Working through changes to a minibinder for a PRC-barrel protein

The surface this binder covers, on a PRC-barrel domain-containing protein from Sphingopyxis, combines loops rich in leucine, methionine and proline with a piece of helix and strands bearing charged side chains. The binder has 92 residues and meets this surface mainly through its third and fourth helices.

Target sequence: MRTIMLAALSATLLAACSDANEAAEDRLEKSAETSASVAGPVPAAFGLSEAELLNADIVGAEGKEVGDVAQVLRASDGKVDRLLVEVEGSNPDRYVELPILGLRTVVNGDDTDLATSLTRADLMAMPEVPLPKA

Starting binder: NESEKKLKKLLKLIVYLGKKAGMPEEMIDKLIKDYKEGKEESVFAGIYIALSYIKAYRDKLEKQGESAEVKEYDKKVDEINELLIELEEENQ

Predicted structure:
Amino acid sequence: MRTIMLAALSATLLAACSDANEAAEDRLEKSAETSASVAGPVPAAFGLSEAELLNADIVGAEGKEVGDVAQVLRASDGKVDRLLVEVEGSNPDRYVELPILGLRTVVNGDDTDLATSLTRADLMAMPEVPLPKA
Amino acid sequence: NESEKKLKKLLKLIVYLGKKAGMPEEMIDKLIKDYKEGKEESVFAGIYIALSYIKAYRDKLEKQGESAEVKEYDKKVDEINELLIELEEENQ
């Protein structure tokens, strides 16, 4: 019984941490979508609305996806100056703030993506942004 | 040659602010080495990584209520951004 309780506590603790991370990511997604809805179709950066930026992939020099835009971030003067990016293939999920300087638009069918000269390793070298807790 | 002066000025600002922002010393050393070796693409990658550190530190100072220091940081960040825009226009 004592061994079973310890195993159950360990499993519950791992499940609780996983649920908390998913909840934080869900809140981030909802917050970004709300901001985009409030901003509307007004261009935010690169002639793209916040919604269009949230739909964009970050693609590297080889055309491979290196990250996804998770949030559009603005400086104190209200201008978009960086993006919160989830680094492709990171485990656990790693979020970094990517400056918009040096990004270029790339039309990909009906979508517009953002090209960077940075590699995935370069993004991983940036400071990790912890997701806000409830 | 004008671009070289701007790039050198930019790197001085980046190294100065990057050190204050806690950018790892080995990343700063790599940036300086790449500049001396003429590895332009790697230099710009290092600059954008440094900007991420600089902005994170600036936001930390703002949350701590260090408004005078934030104002000084914002002036230098604006100068960095202007140099980057000018360099991008010159490299068209």
């Amino acid at each position: 019984m004592r061994t079973i309780m310890l195993a159950a506590l360990s499993a519950t603790l791992l499940a609780a941490c996983s649920d908390a991370n998913e909840a934080a990511e869900d809140r981030l997604e909802k917050s970004a979508e709300t901001s985009a809805s409030v901003a509307g179709p007004v261009p935010a950066a690169f002639g793209l609305s916040e919604a269009e930026l949230l739909n964009a992939d970050i693609v590297g020099a080889e055309g491979k996806e290196v990250g996804d835009v998770a949030q559009v971030l603005r400086a104190s003067d209200g201008k978009v100056d960086r993006l919160l990016v989830e680094v492709e293939g990171s485990n656990p999920d790693r979020y970094v703030e990517l400056p918009i300087l040096g990004l270029r638009t790339v039309v990909n069918g009906d979508d517009t993506d953002l090209a960077t000269s940075l590699t995935r390793a370069d993004l991983m070298a940036m400071p990790e942004v912890p997701l806000p807790k409830a | 040659n004008e671009s070289e002066k701007k790039l050198k000025k930019l790197l001085k600002l980046i190294v100065y602010l990057g050190k204050k922002a806690g950018m790892p010393e080995e990343m700063i050393d790599k940036l300086i080495k790449d500049y001396k070796e003429g590895k332009e693409e790697s230099v710009f990658a290092g600059i954008y990584i440094a900007l991420s550190y600089i902005k994170a530190y600036r936001d930390k100072l703002e949350k701590q209520g260090e408004s005078a220091e934030v104002k000084e940081y914002d002036k230098k960040v604006d100068e960095i951004n202007e140099l980057l825009i000018e360099l991008e226009e010159e490299n068209q």

Every structure and every shift in binding described here is computed, not measured. Each candidate is built on the baseline, the best design so far, and compared with it.

Candidate 1. On this prediction, S52Q would make binding far weaker. In helix 3, binder Ser52 hydrogen-bonds to the backbone of target Glu97 and rests against Met126. With glutamine, no reliable bound arrangement emerges, perhaps because a longer side chain cannot fit so close to the target's backbone. The starting design remains the baseline.

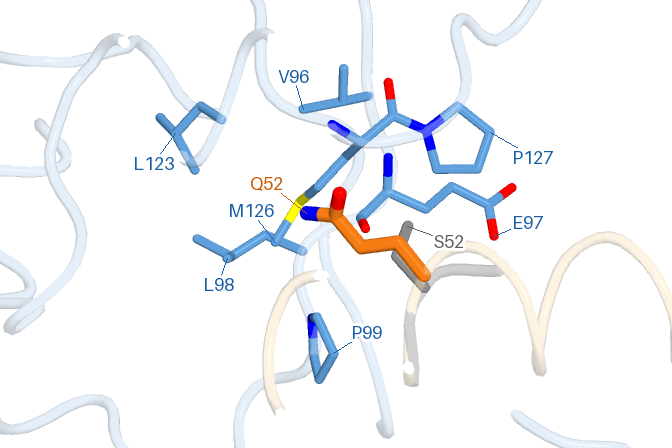
S52Q is overlaid on the baseline's pose near target Glu97 and Met126, with the old side chain gray, the new one orange and target residues blue. Throughout, dashed lines are the polar contacts of just the one model drawn; a bond that most other predictions lack is treated as absent in the text.

Candidate 2. Predicted binding after S52N is far worse than the baseline's. Asparagine is shorter than glutamine and can also form hydrogen bonds, yet the binder again has no convincing placement. Polarity alone seems insufficient beside target Glu97, and Ser52 stays.

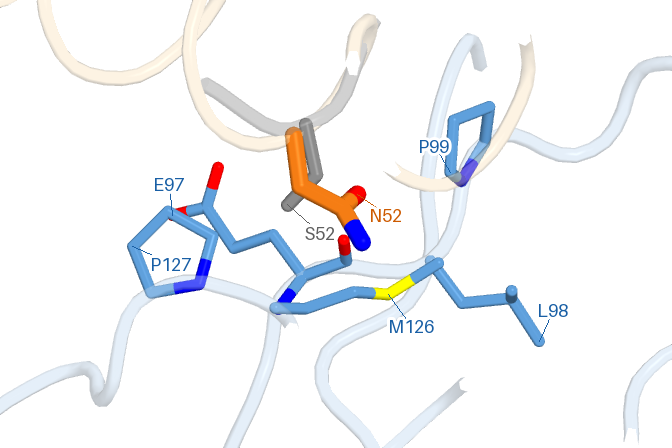
S52N is overlaid on the baseline's pose beside target Glu97, Pro99 and Met126.

Candidate 3. Judged against the baseline, the A45Y variant's modelled hold on the target is far looser. Binder Ala45, in helix 3, only grazes target Leu118 and Asp122. That might suggest spare room, but tyrosine leaves the binder's position uncertain, possibly because its ring is too large. The change is dropped.

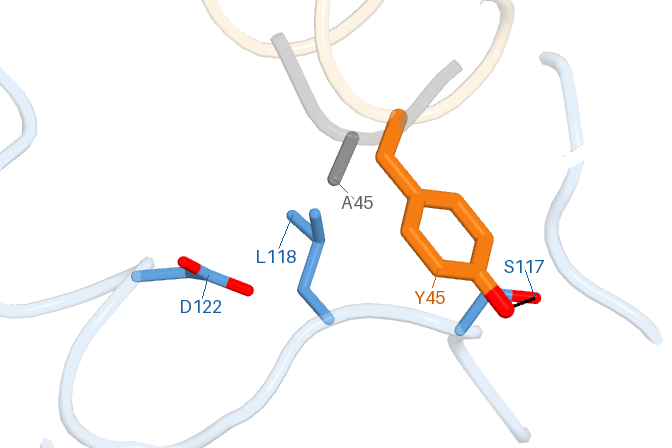
A45Y is shown with target Ser117, Leu118 and Asp122.

Candidate 4. With K55D, computed binding to the target drops sharply. Binder Lys55, in helix 3, forms a salt bridge with target Asp81, whereas the variant yields no trustworthy complex. Aspartate would put a negative charge near target Asp81 and Glu97, so repulsion is a plausible cause. The baseline stands.

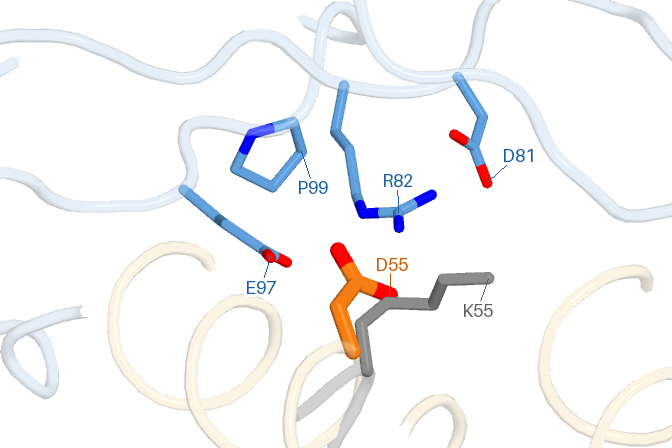
K55D is shown with target Asp81, Arg82 and Glu97.

Candidate 5. The short version for A45L, Y48F, L51M and N81D: binding is expected to be much worse. In the baseline, binder Tyr48 lies against target Leu101, Gly102 and Leu118, binder Leu51 against Pro99, and binder Asn81 against Leu101. The variant cannot be placed reliably, and no single change can be blamed. All four are discarded.

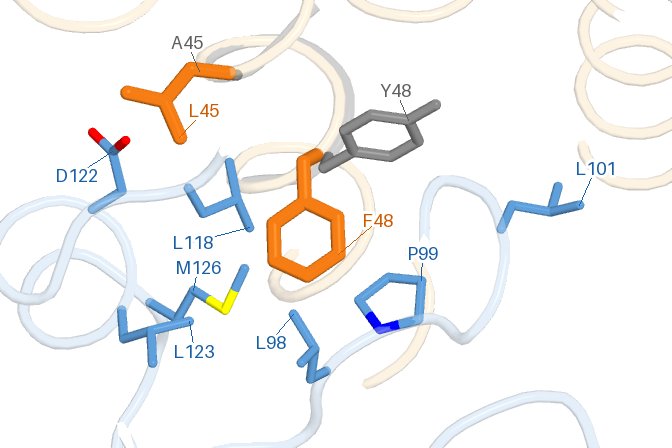
Y48F and A45L are overlaid on the baseline's pose near target Leu101, Leu118 and Asp122.

Candidate 6. On this prediction, K55S would make binding far stronger. The binder gives up its salt bridge to target Asp81, and Ser55 instead hydrogen-bonds to target Glu97. Exposed salt bridges often contribute little, and a short hydroxyl side chain may cost less to hold still than a flexible lysine, while avoiding aspartate's negative charge. K55S enters the baseline.

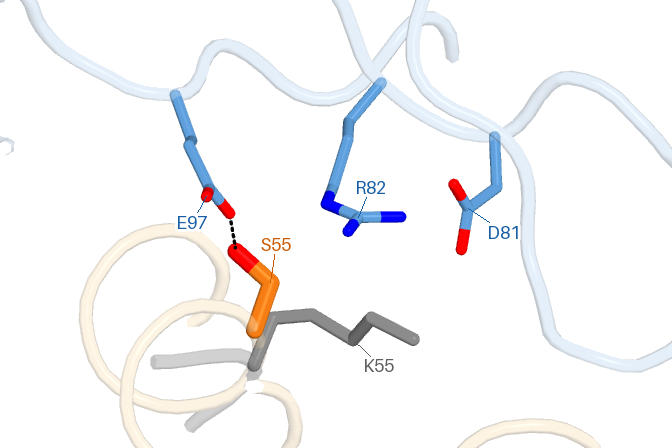
K55S is shown with target Asp81, Arg82 and Glu97.

Candidate 7. Modelled binding after N81I is worse than the baseline's. At this helix 4 position, both asparagine and isoleucine touch target Leu101, but in the variant binder Ile85 loses its own contact with that leucine. The branched side chain may disturb its neighbor's fit, so added hydrophobicity need not help. Asn81 is retained.

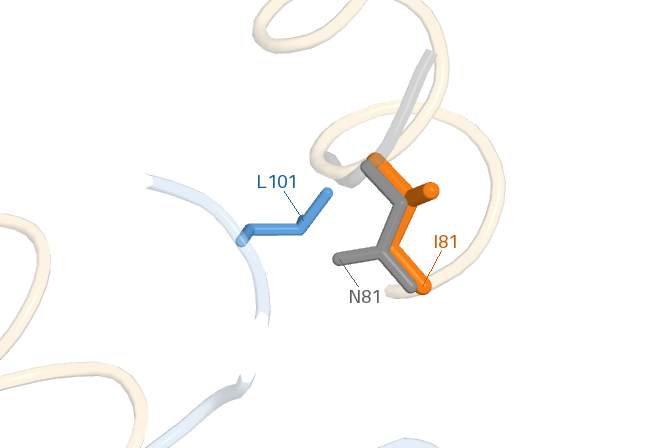
N81I is shown beside target Leu101.

Candidate 8. Against the baseline, the Y53R variant's predicted grip is far looser. Binder Tyr53, in helix 3, sits against target Pro127, while arginine gives no dependable bound structure. Aromatic rings pair well with proline, and a flexible, charged chain is probably a poor substitute. The change is rejected.

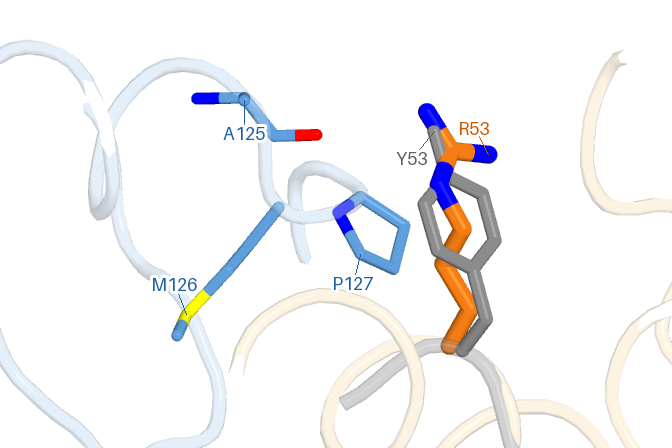
Y53R is overlaid on the baseline's pose near target Ala125, Met126 and Pro127.

Candidate 9. With Y53W, S55R, E62A and A68E, computed binding holds roughly steady. Binder Trp53 keeps the contact with target Pro127 and adds a hydrogen bond to the backbone of Ala125. Binder Arg55 trades the bond to target Glu97 for a salt bridge with Asp81, but also presses against the target's like-charged Arg82. Binder positions 62 and 68 make no lasting contact before or after. A gain and a loss may be cancelling, and the baseline is unchanged.

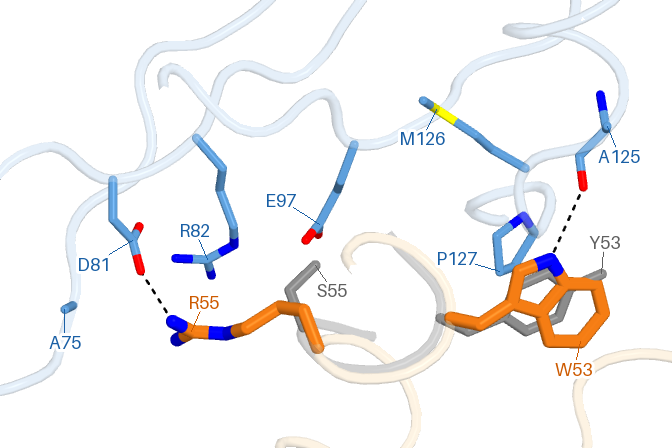
Y53W and S55R are shown with target Asp81, Arg82, Glu97, Ala125 and Pro127.

Candidate 10. In short, I49R is expected to bind much worse. Binder Ile49, in helix 3, nestles against target Asp122, Ala125 and Met126. Arginine might seem a natural partner for the aspartate, but no credible complex results. This partly nonpolar spot probably cannot house a long, charged chain, and the change is set aside.

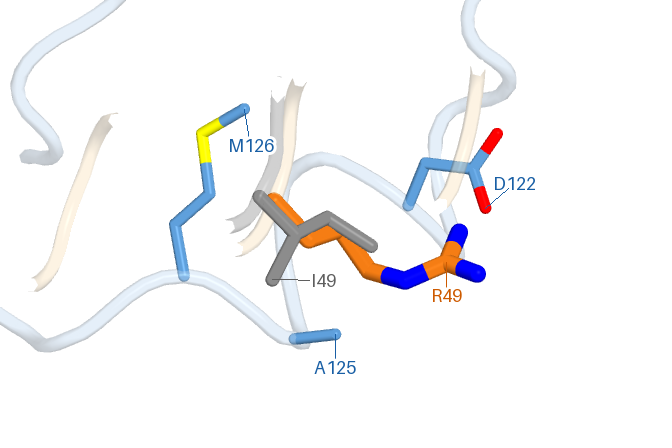
I49R is overlaid on the baseline's pose beside target Asp122, Ala125 and Met126.

Candidate 11. On this prediction, I49F would make binding far weaker. Phenylalanine is nonpolar like isoleucine, yet the binder's placement is again uncertain. Together with the arginine result, this suggests limited space against target Ala125 and Met126. The baseline stays as it is.

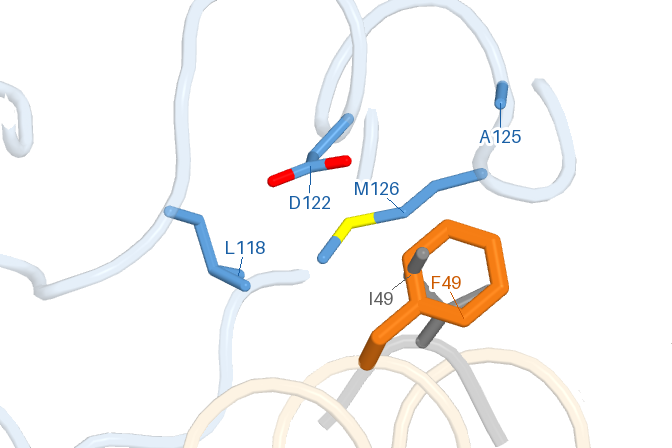
I49F is shown with target Leu118, Asp122, Ala125 and Met126.

Candidate 12. Predicted binding after Y53W alone is better than the baseline's. Binder Trp53 still covers target Pro127, and it hydrogen-bonds to the backbone of Ala125, a link that tyrosine makes in the starting design but lacks in the K55S baseline. Tryptophan's broad ring and NH donor seem to suit both jobs. This also suggests that the other changes in candidate 9, most plausibly S55R, mask the benefit. Y53W is carried forward.

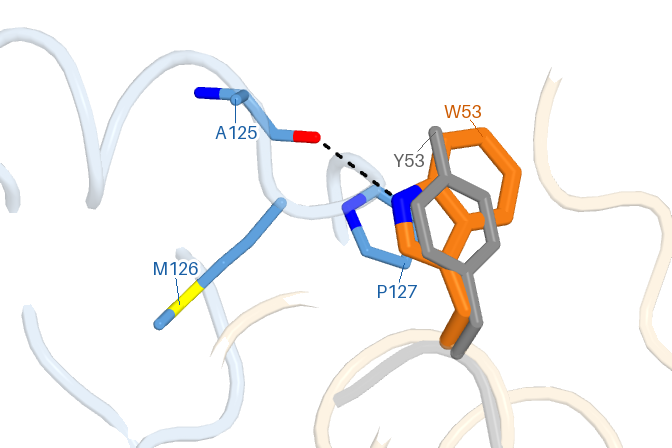
Y53W is shown with target Ala125, Met126 and Pro127.

Candidate 13. Compared with the baseline, the variant with A45W, S52N, D59Q and L84K has a far looser modelled hold. It removes the charge that pairs binder Asp59 with target Arg82, and adds one where binder Leu84 meets target Leu101. No reliable complex emerges. S52N is already damaging alone, and A45W resembles A45Y, but their shares cannot be separated here. None is kept.

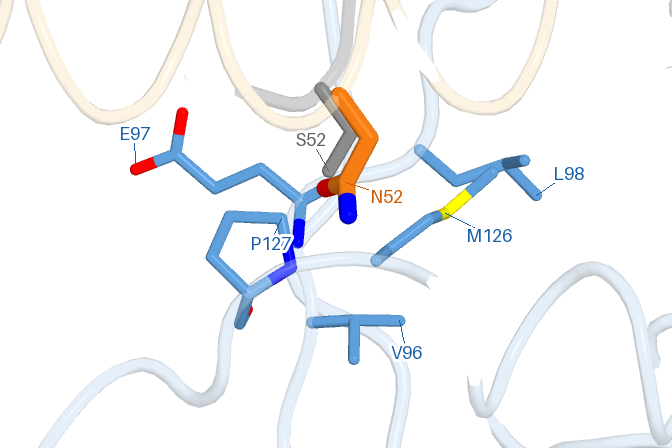
S52N is overlaid on the baseline's pose near target Glu97, Leu98 and Met126.

Candidate 14. With A45N, I49V, A56V and A68P, computed binding rises. Where alanine hardly reaches the target, binder Asn45 hydrogen-bonds to both the backbone and side chain of target Ser117 and touches Leu118. Binder Val49 keeps isoleucine's partners, Val56 turns a glancing approach to target Glu97 and Pro127 into close packing, and Pro68 has no stable contact. The new interactions at 45 and 56 are plausible sources of the gain, though neither is tested alone. All four changes join the baseline.

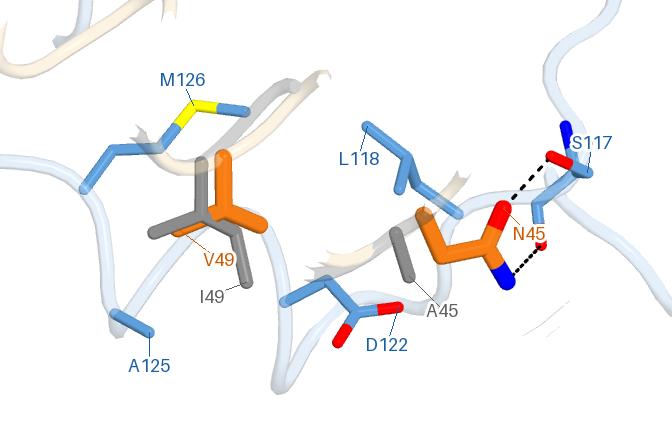
I49V and A45N are shown with target Ser117, Leu118, Asp122 and Met126.

Candidate 15. The short version for S52I: much worse predicted binding. Isoleucine has no hydroxyl to bond with the backbone of target Glu97, and the binder finds no well-defined position. All three replacements for Ser52 are larger than serine, which supports the idea of a tight space. Serine stays.

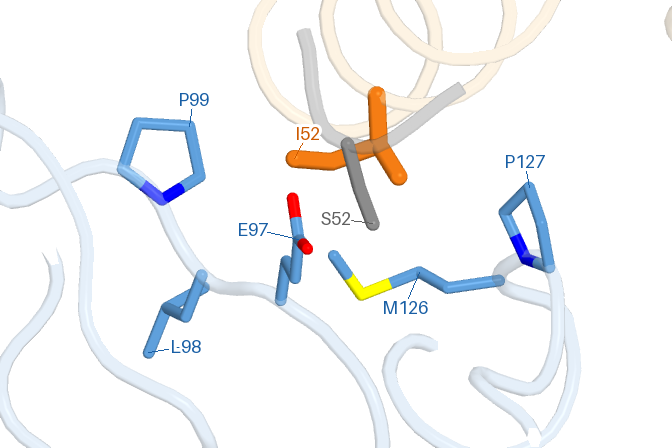
S52I is shown with target Glu97, Pro99 and Met126.

Candidate 16. On this prediction, N45F, W53P, L84F and E88K would make binding far weaker. The binder shifts to a different pose, with Phe45 against target residues including Ala24, Leu28 and Leu131, and Pro53 against target Thr34. The hydrogen bonds to target Ser117 and Ala125 vanish, as do binder Glu88's bond to the backbone of target Gly102 and binder Leu84's contact with Leu101. Proline may also distort helix 3, though no change is isolated. The baseline is retained.

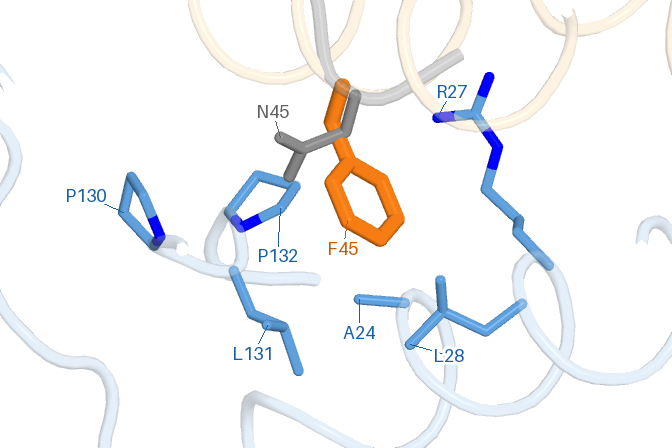
N45F is shown near target Ala24, Arg27, Leu28 and Leu131, with the baseline overlaid on the variant's pose.

The best design is candidate 14, which carries A45N, I49V, Y53W, K55S, A56V and A68P. Its interface is modelled with confidence, and its predicted binding is far better than the starting design's.

Final binder: NESEKKLKKLLKLIVYLGKKAGMPEEMIDKLIKDYKEGKEESVFNGIYVALSWISVYRDKLEKQGESPEVKEYDKKVDEINELLIELEEENQ

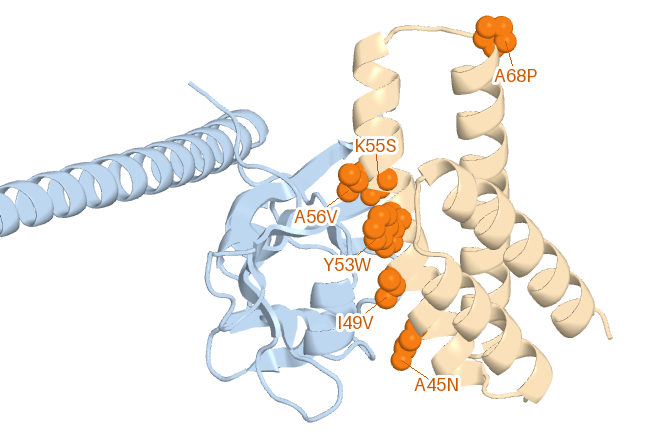
The whole final complex is shown with the target pale blue, the binder pale orange and side chains that differ from the start as orange spheres.

For this target, the predictions favor a helix whose compact polar side chains make hydrogen bonds: binder Asn45 to target Ser117, and binder Ser52 and Ser55 to the backbone and side chain of target Glu97, respectively. At binder position 53 they favor an aromatic ring against target Pro127, preferably tryptophan, which also bonds to the Ala125 backbone. Modest nonpolar side chains fit at 49 and 56, although the valines, like Asn45, are supported only as part of a group.

Around this core, the best design keeps binder Tyr48, Asn81 and Leu84 on target Leu101, Leu51 on target Pro99, Met27 on target Ala125, Asp59 paired with target Arg82, and Glu88 bonded to target Gly102. In the binder, the predictions argue against large rings at 45, bulky residues at 49, enlarging Ser52, arginine at 53 and isoleucine at 81. At 55 they prefer serine to a charged side chain, even one that offers a salt bridge.